The starting design is a 119-residue nanobody directed at the ribosomal processing cysteine protease Prp from Vagococcus. All structures and outcomes here come from computer modelling and have not been tested by experiment.

Target sequence, possibly a single domain of the protein: MIIANFKEANNRYTFSITGHANFDDIGKDIVCAAVSVLTTAIVNEVNRFGVMHENNDESISFSFIAVQTSQSPTDCHLYRLYEMLKENLQEIERQYPENMKVVLE

Starting nanobody: QVKLQESGGGLVQPGESLTLSCAVSVRTFRSYTMGWYRQAPGKQREMVASINNSGSAAYLDSVKGRFTVSRDNTKNTVKLQMNSLKPEDTAIYYCNAFSPRIDDDDVYWGQGTQVTVSS

Residues are numbered sequentially along each chain, without an antibody numbering scheme.

The nanobody's CDR2 lies along the target's Gly50–His53 loop and reaches Glu54 in the following strand. Its CDR3 spreads over the target's strands, meeting Asn5, Lys7, Arg12, Thr14, Ser63 and Ile65. The framework also takes part: binder Met47 rests on target Gly50 and Val51, Leu60 on target Phe49 and Trp109 on target Ile65, while binder Asp61 forms a salt bridge with target Arg48.

Each step makes replacements in the best design so far, called the reference, and is compared with it. A variant is carried forward only if it outperforms the reference.

Step 1 puts histidine in place of Phe98 and asparagine in place of Arg101, both in CDR3. Phe98 packs against target Arg12 and Ser63, whereas Arg101 only grazes Arg12. The variant underperforms by a wide margin in silico, and the model cannot place it reliably. Histidine is smaller and more polar than phenylalanine and may cover this patch less well, though either replacement could be responsible.

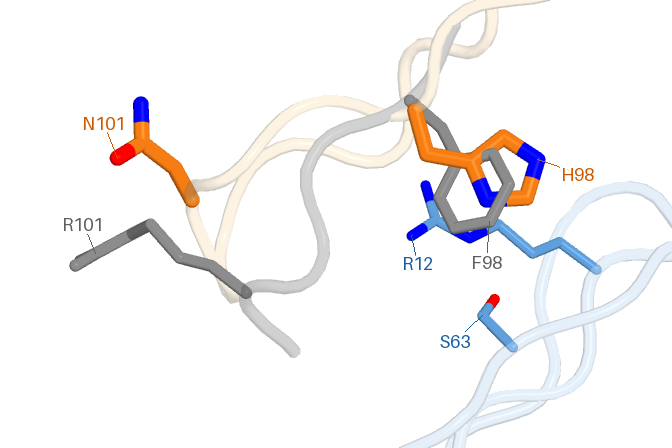
Histidine in place of Phe98 and asparagine in place of Arg101, overlaid on the reference pose near target Arg12 and Ser63, with old side chains gray, new ones orange and target residues blue. These views use one predicted model apiece and draw its polar contacts as dashes; the text counts only contacts that most of the models share.

Step 2 tries tryptophan in place of Arg101 and tyrosine in place of Asp105. Of these CDR3 residues, Arg101 hardly meets the target, and Asp105 forms a salt bridge with target Lys7. In silico, the pair underperforms badly. No dependable pose emerges. Tyrosine cannot supply the charge that pairs with lysine, a plausible cost, but the bulky tryptophan may also interfere.

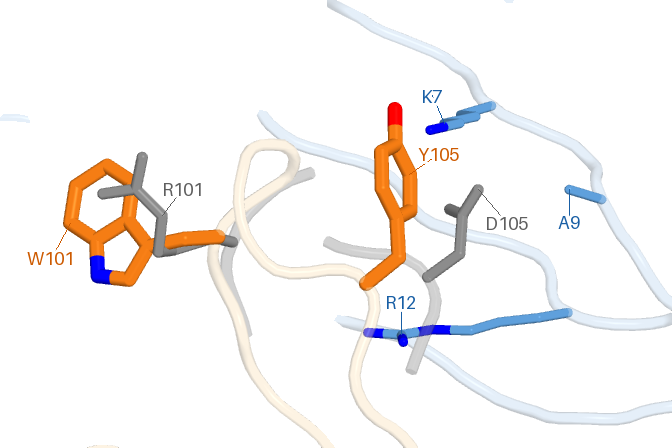
Tryptophan in place of Arg101 and tyrosine in place of Asp105, overlaid on the reference pose near target Lys7, Ala9 and Arg12.

Step 3 places histidine in place of Asn52 in CDR2. The asparagine lies against target Met52 and Glu54 and hydrogen-bonds to the backbone of target His53. This variant underperforms in silico, and its position on the target is uncertain. A rigid, polar ring may fit poorly this close to the target's loop.

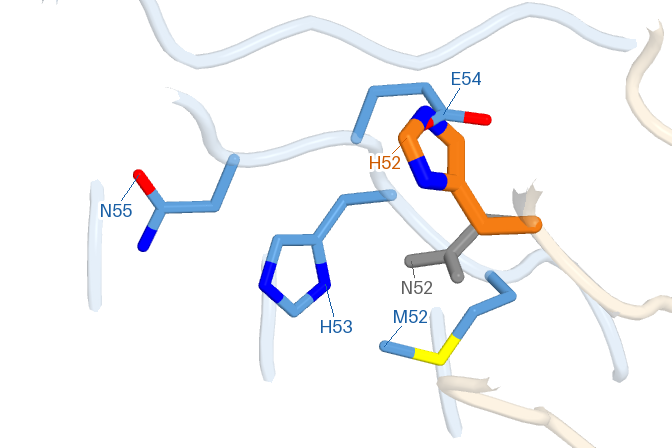
Histidine in place of Asn52, overlaid on the reference pose beside target Met52, His53 and Glu54.

Step 4 combines tyrosine in place of Phe98 with threonine in place of Asp104. Phe98 covers target Arg12 and Ser63, and the backbone of Asp104 hydrogen-bonds to Arg12. The combination heavily underperforms in silico, leaving no credible complex. The added hydroxyl may lack room, or losing a negative charge near the arginine may hurt; this step cannot distinguish the two.

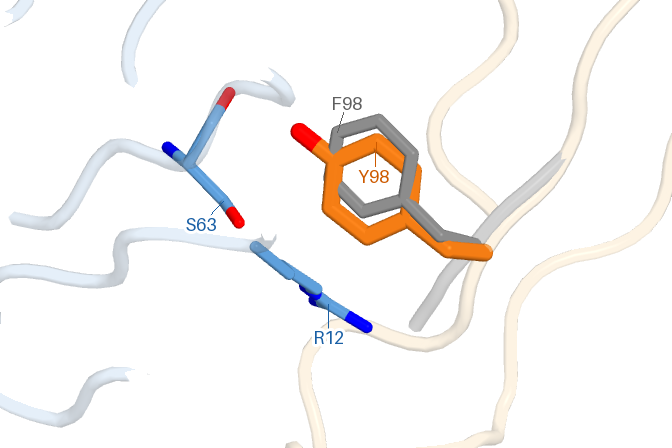
Tyrosine in place of Phe98, overlaid on the reference pose at target Arg12 and Ser63.

Step 5 introduces serine in place of Tyr59, a CDR2 residue that brushes target Asn47, Arg48, Phe49 and Gly50. The variant outperforms in silico and becomes the reference. Serine itself only skims Asn47, Arg48 and Gly50, and the gains appear in the framework. Binder Tyr37 now packs on target Ile65 and hydrogen-bonds to its backbone, while binder Glu46 hydrogen-bonds to target Thr74. Removing a large ring at the rim may let the nanobody settle into a better position.

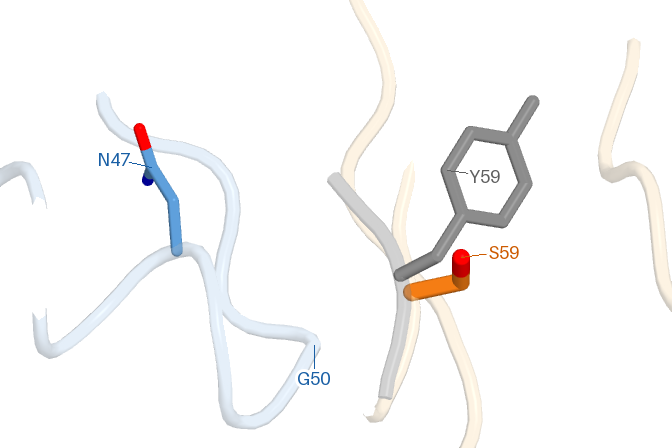
Serine in place of Tyr59, with target Asn47 and Gly50.

Step 6 pairs methionine in place of Ser50 with tyrosine in place of Ile102. In CDR2, Ser50 hydrogen-bonds to the backbone of target Gly50 and Met52. In CDR3, Ile102 packs against target Asn5, Lys7 and Thr14, and its backbone hydrogen-bonds to Lys7. Severe underperformance follows in silico, with no settled pose. Both side chains grow, and methionine lacks serine's hydroxyl, so crowding or lost hydrogen bonding could explain it.

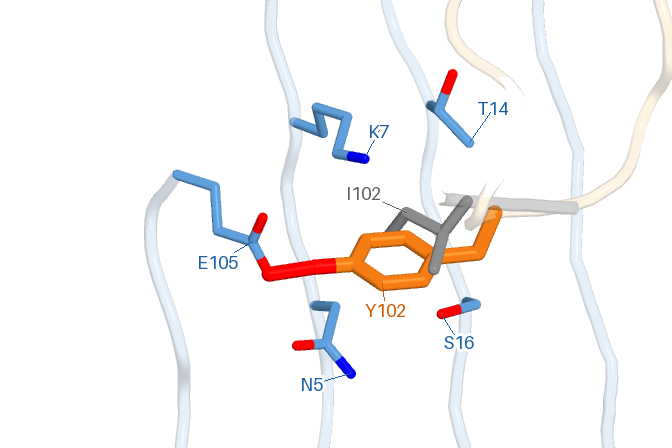
Tyrosine in place of Ile102, among target Asn5, Lys7, Thr14 and Ser16.

Step 7 uses asparagine in place of Ser50 and isoleucine in place of Ala58. Ser50 bonds to the backbone of the target's loop, and Ala58, also in CDR2, sits against target Asn47, Gly50 and Met52. The design underperforms greatly in silico and cannot be placed with confidence. Asparagine can still hydrogen-bond, but both replacements add bulk where the chains probably leave little space.

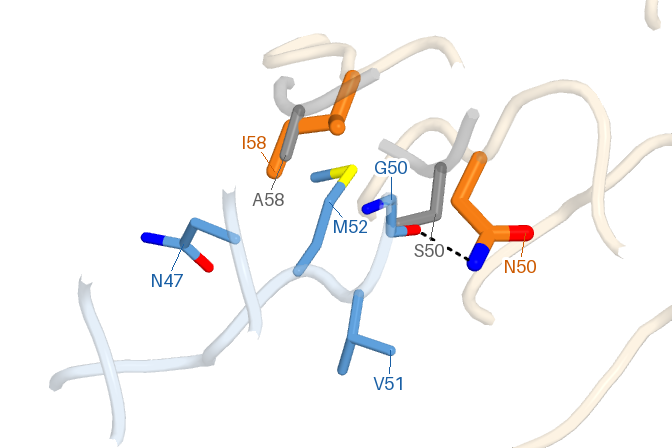
Asparagine in place of Ser50 and isoleucine in place of Ala58, beside target Asn47, Gly50, Val51 and Met52.

Step 8 brings asparagine in place of Ser56 and proline in place of Ala58. Both original CDR2 residues touch target Met52, with Ala58 also reaching Asn47 and Gly50. In silico, the variant underperforms by a large margin and has no trustworthy pose. Proline removes a backbone hydrogen-bond donor and may distort the binder's strand, although the larger residue at 56 could contribute too.

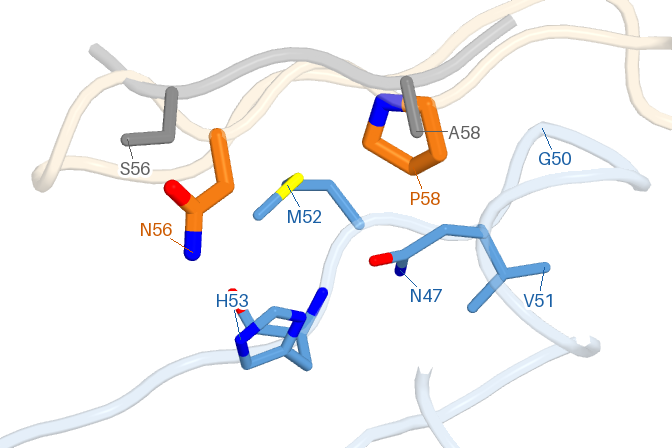
Asparagine in place of Ser56 and proline in place of Ala58, overlaid on the reference pose near target Asn47, Gly50 and Met52.

Step 9 tests glutamate in place of Phe98, the ring lying on target Arg12 and Ser63. This single replacement sharply underperforms in silico, and the model finds no convincing arrangement. Glutamate could in principle pair with the arginine, so the result suggests that a broad, nonpolar face matters more here than opposite charge.

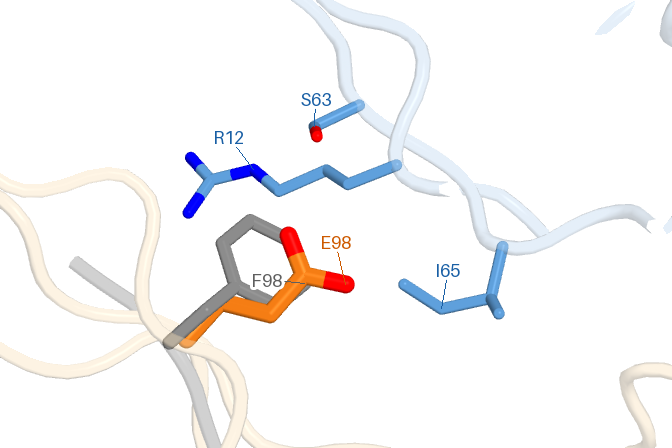
Glutamate in place of Phe98, overlaid on the reference pose near target Arg12, Ser63 and Ile65.

Step 10 sets lysine in place of Asn53 and phenylalanine in place of Asp105. The backbone of Asn53, in CDR2, hydrogen-bonds to target Glu54. Asp105 pairs with target Lys7 and touches Ala9. Together they underperform markedly in silico, without a reliable pose. Any attraction between the new lysine and Glu54 is evidently insufficient, and the loss of the Lys7 salt bridge is a likely, though not isolated, cause.

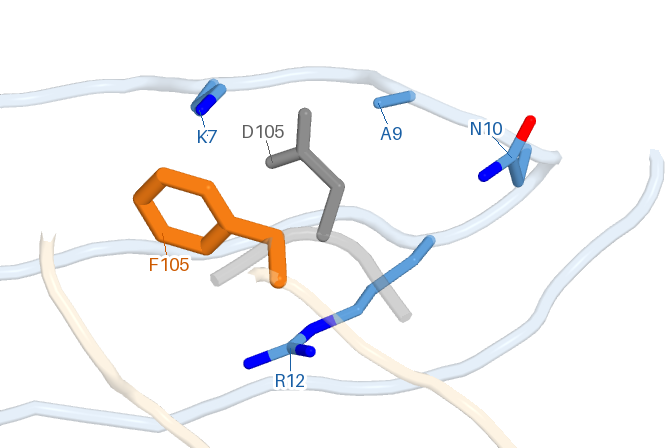
Phenylalanine in place of Asp105, overlaid on the reference pose near target Lys7, Ala9 and Arg12.

Step 11 has tyrosine in place of Ser50 and tryptophan in place of Ser99. Ser50 bonds to the backbone of target Gly50 and Met52, while the backbone of Ser99, in CDR3, bonds to target Arg12. The result is steep underperformance in silico and an unresolved placement. Such hydrogen bonds require close approach, which either large ring could obstruct.

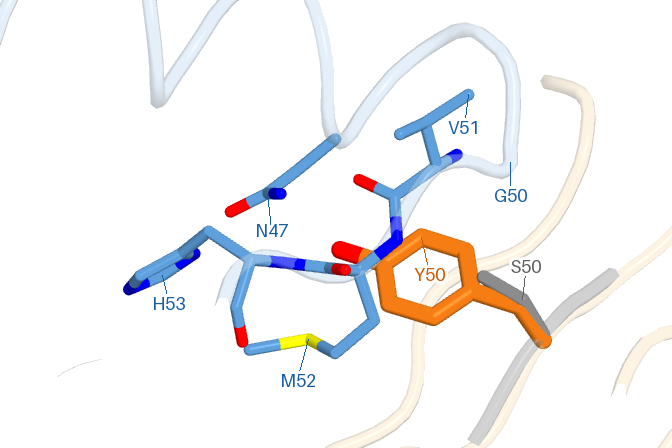
Tyrosine in place of Ser50, overlaid on the reference pose along target Gly50, Val51 and Met52.

Step 12 puts glycine in place of Asp106, a CDR3 residue whose backbone hydrogen-bonds to target Arg12. In silico, it underperforms severely, and no firm pose is found. Glycine retains the backbone atoms needed for that bond, so the contact alone does not explain the result. Added loop flexibility or the loss of negative charge may be responsible.

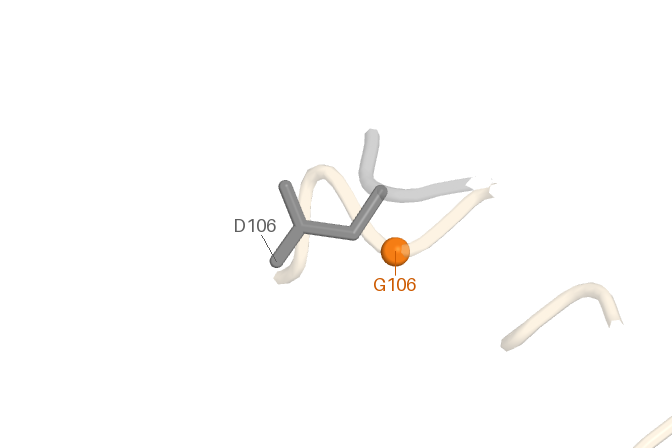
Glycine in place of Asp106, overlaid on the reference pose, with no target residue near enough to be drawn.

Step 13 joins glycine in place of Ser59 with histidine in place of Ile102. Ser59 lightly touches target Asn47, Arg48 and Gly50, and Ile102 rests on target Asn5, Lys7 and Thr14. The variant underperforms by a long way in silico, and its docking is doubtful. Glycine may loosen the end of CDR2, or a polar ring may be a poor substitute for aliphatic packing.

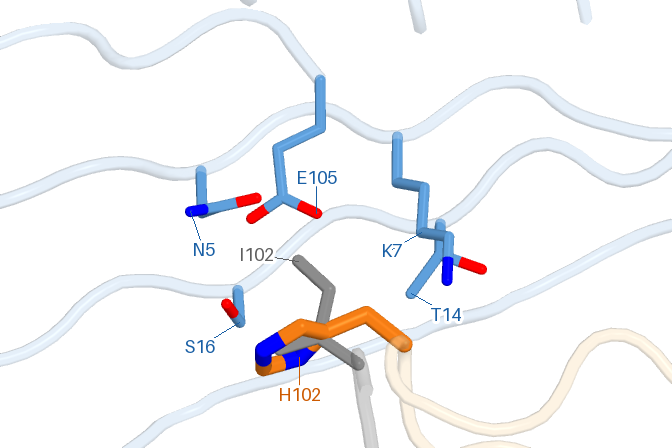
Histidine in place of Ile102, among target Asn5, Lys7, Thr14 and Ser16.

Step 14 tries isoleucine in place of Asn52 and leucine in place of Ile102. Asn52 contacts target Met52, Glu54 and the backbone of His53, while Ile102 contacts target Asn5, Lys7 and Thr14. This pair outperforms in silico and is carried forward. Ile52 packs along target Met52, His53 and Glu54. Leu102 trades packing on Lys7 for packing on target Ser16, keeping Asn5, Thr14 and the backbone bond to Lys7. The Asn52 hydrogen bond disappears, as does the one from binder Asn53 to Glu54. Better-fitting aliphatic surfaces probably compensate, but neither replacement can take the credit alone.

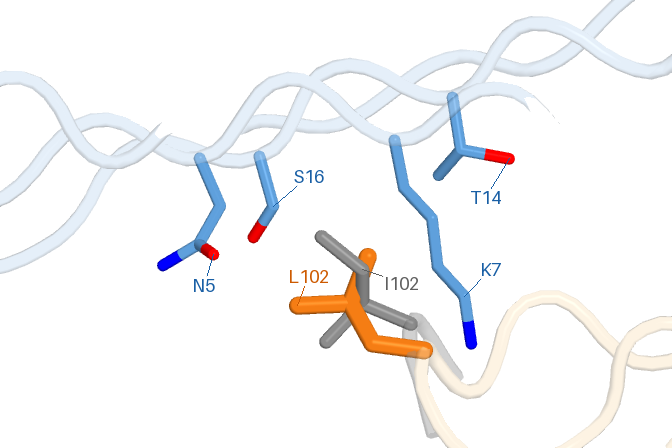
Leucine in place of Ile102, with target Asn5, Lys7, Thr14 and Ser16.

Step 15 examines threonine in place of Ser56, which lies against target Met52. The variant underperforms substantially in silico. Threonine still packs on Met52, so the contacts offer no explanation. Its extra methyl group may disturb the local shape of CDR2.

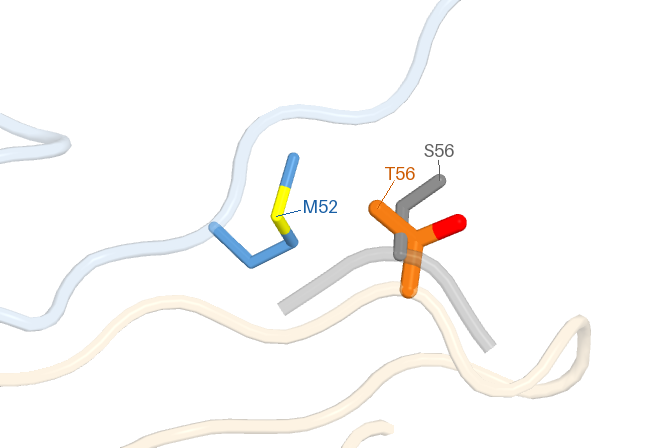
Threonine in place of Ser56, next to target Met52.

Step 16 introduces alanine in place of Asn53 and leucine in place of Pro100. By now Asn53 has no persistent target contact, and Pro100, in CDR3, only grazes target Arg12 and Glu54. In silico, the design outperforms the reference and replaces it. Ala53 stays clear of the target, while Leu100 packs against target Glu54, Ser61, Phe62 and Ser63. Leucine's longer reach onto these strands is the likelier source of the gain, although an indirect effect of alanine remains possible.

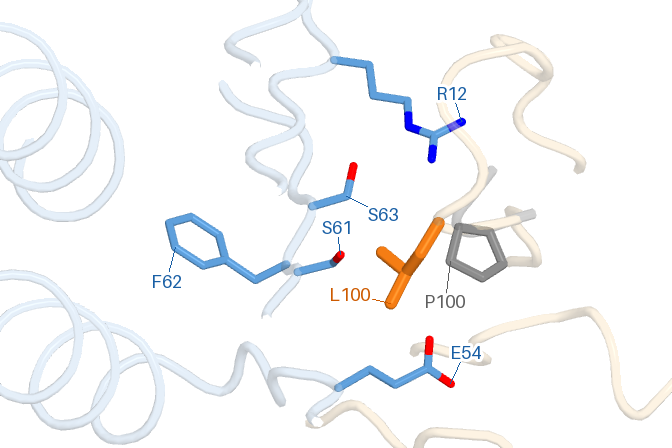
Leucine in place of Pro100, with target Arg12, Glu54, Ser61, Phe62 and Ser63.

Step 17 combines histidine in place of Phe98 with proline in place of Leu100. Phe98 covers target Arg12 and Ser63, and Leu100 covers target Glu54 and Ser61 through Ser63. The pair underperforms strongly in silico. His98 keeps the same neighbours, but Pro100 makes only glancing contact with Arg12 and Glu54. Binder Met47 also loses target Val51, and Leu102 loses target Ser16. The reduced packing supports a role for Leu100, though histidine may share the blame.

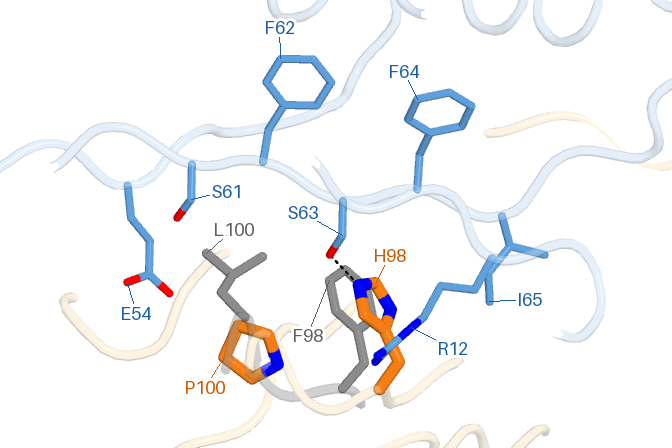
Histidine in place of Phe98 and proline in place of Leu100, near target Arg12, Glu54 and Ser61 through Ile65.

Step 18 uses leucine in place of Ala58 and glutamate in place of Asp105. Ala58 fits against target Asn47, Gly50 and Met52. Asp105 forms its salt bridge with target Lys7 and a backbone hydrogen bond to target Arg12. Large underperformance results in silico, and the model settles on no pose. Leucine may be too big for the alanine site, while glutamate keeps the charge but may hold it at the wrong distance.

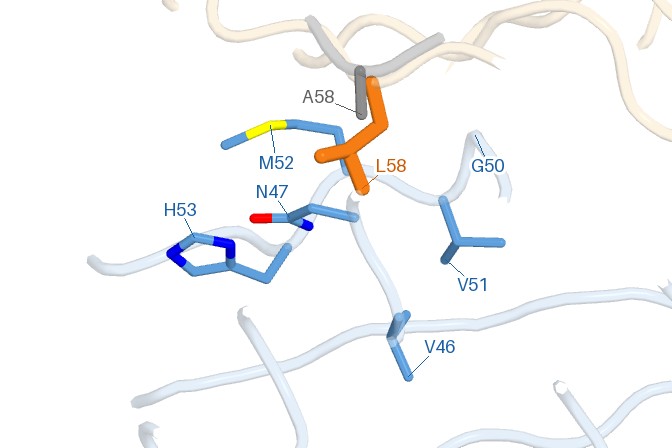
Leucine in place of Ala58, overlaid on the reference pose near target Asn47, Gly50, Val51 and Met52.

The best design is the one from step 16, carrying Ile52, Ala53, Ser59, Leu100 and Leu102. It far outperforms the starting nanobody in silico, and its interface is predicted with confidence.

Final nanobody: QVKLQESGGGLVQPGESLTLSCAVSVRTFRSYTMGWYRQAPGKQREMVASIIASGSAASLDSVKGRFTVSRDNTKNTVKLQMNSLKPEDTAIYYCNAFSLRLDDDDVYWGQGTQVTVSS

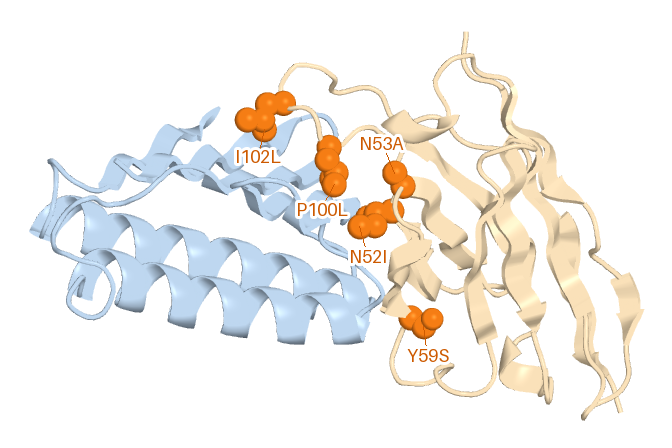
The whole final complex, with the target pale blue, the binder pale orange and the side chains that differ from the start shown as orange spheres.

Around the target's Gly50–His53 loop, the predictions favor small binder residues: Ser50 to hydrogen-bond with the backbone, Ser56 and Ala58 to lie against Met52, and serine over tyrosine at the rim position 59. Every variant that enlarges 50, 56 or 58 underperforms, though only the replacement at 56 is tested alone. Position 52 accommodates an aliphatic isoleucine, whereas histidine is disfavored.

On the target's strands, the predictions favor nonpolar side chains, with phenylalanine at 98 over Arg12 and Ser63, leucine at 100 over Glu54 and Ser61 through Ser63, and leucine at 102 over Asn5, Thr14 and Ser16. They also favor retaining binder Asp104, Asp105 and Asp106, whose backbones join that of Ser99 in bonding to target Arg12, with Asp105 pairing with target Lys7. The framework, never varied here, completes the modelled interface through Tyr37 and Trp109 on target Ile65, Met47 on Gly50 and Val51, Leu60 on Phe49, and Asp61 on Arg48.

The replacements to avoid, on these predictions, are glutamate at 98, glycine at 106 and added bulk at the close CDR2 contacts. Rings at 102 and substitutes for Asp105 are also suspect, although they appear only in paired replacements.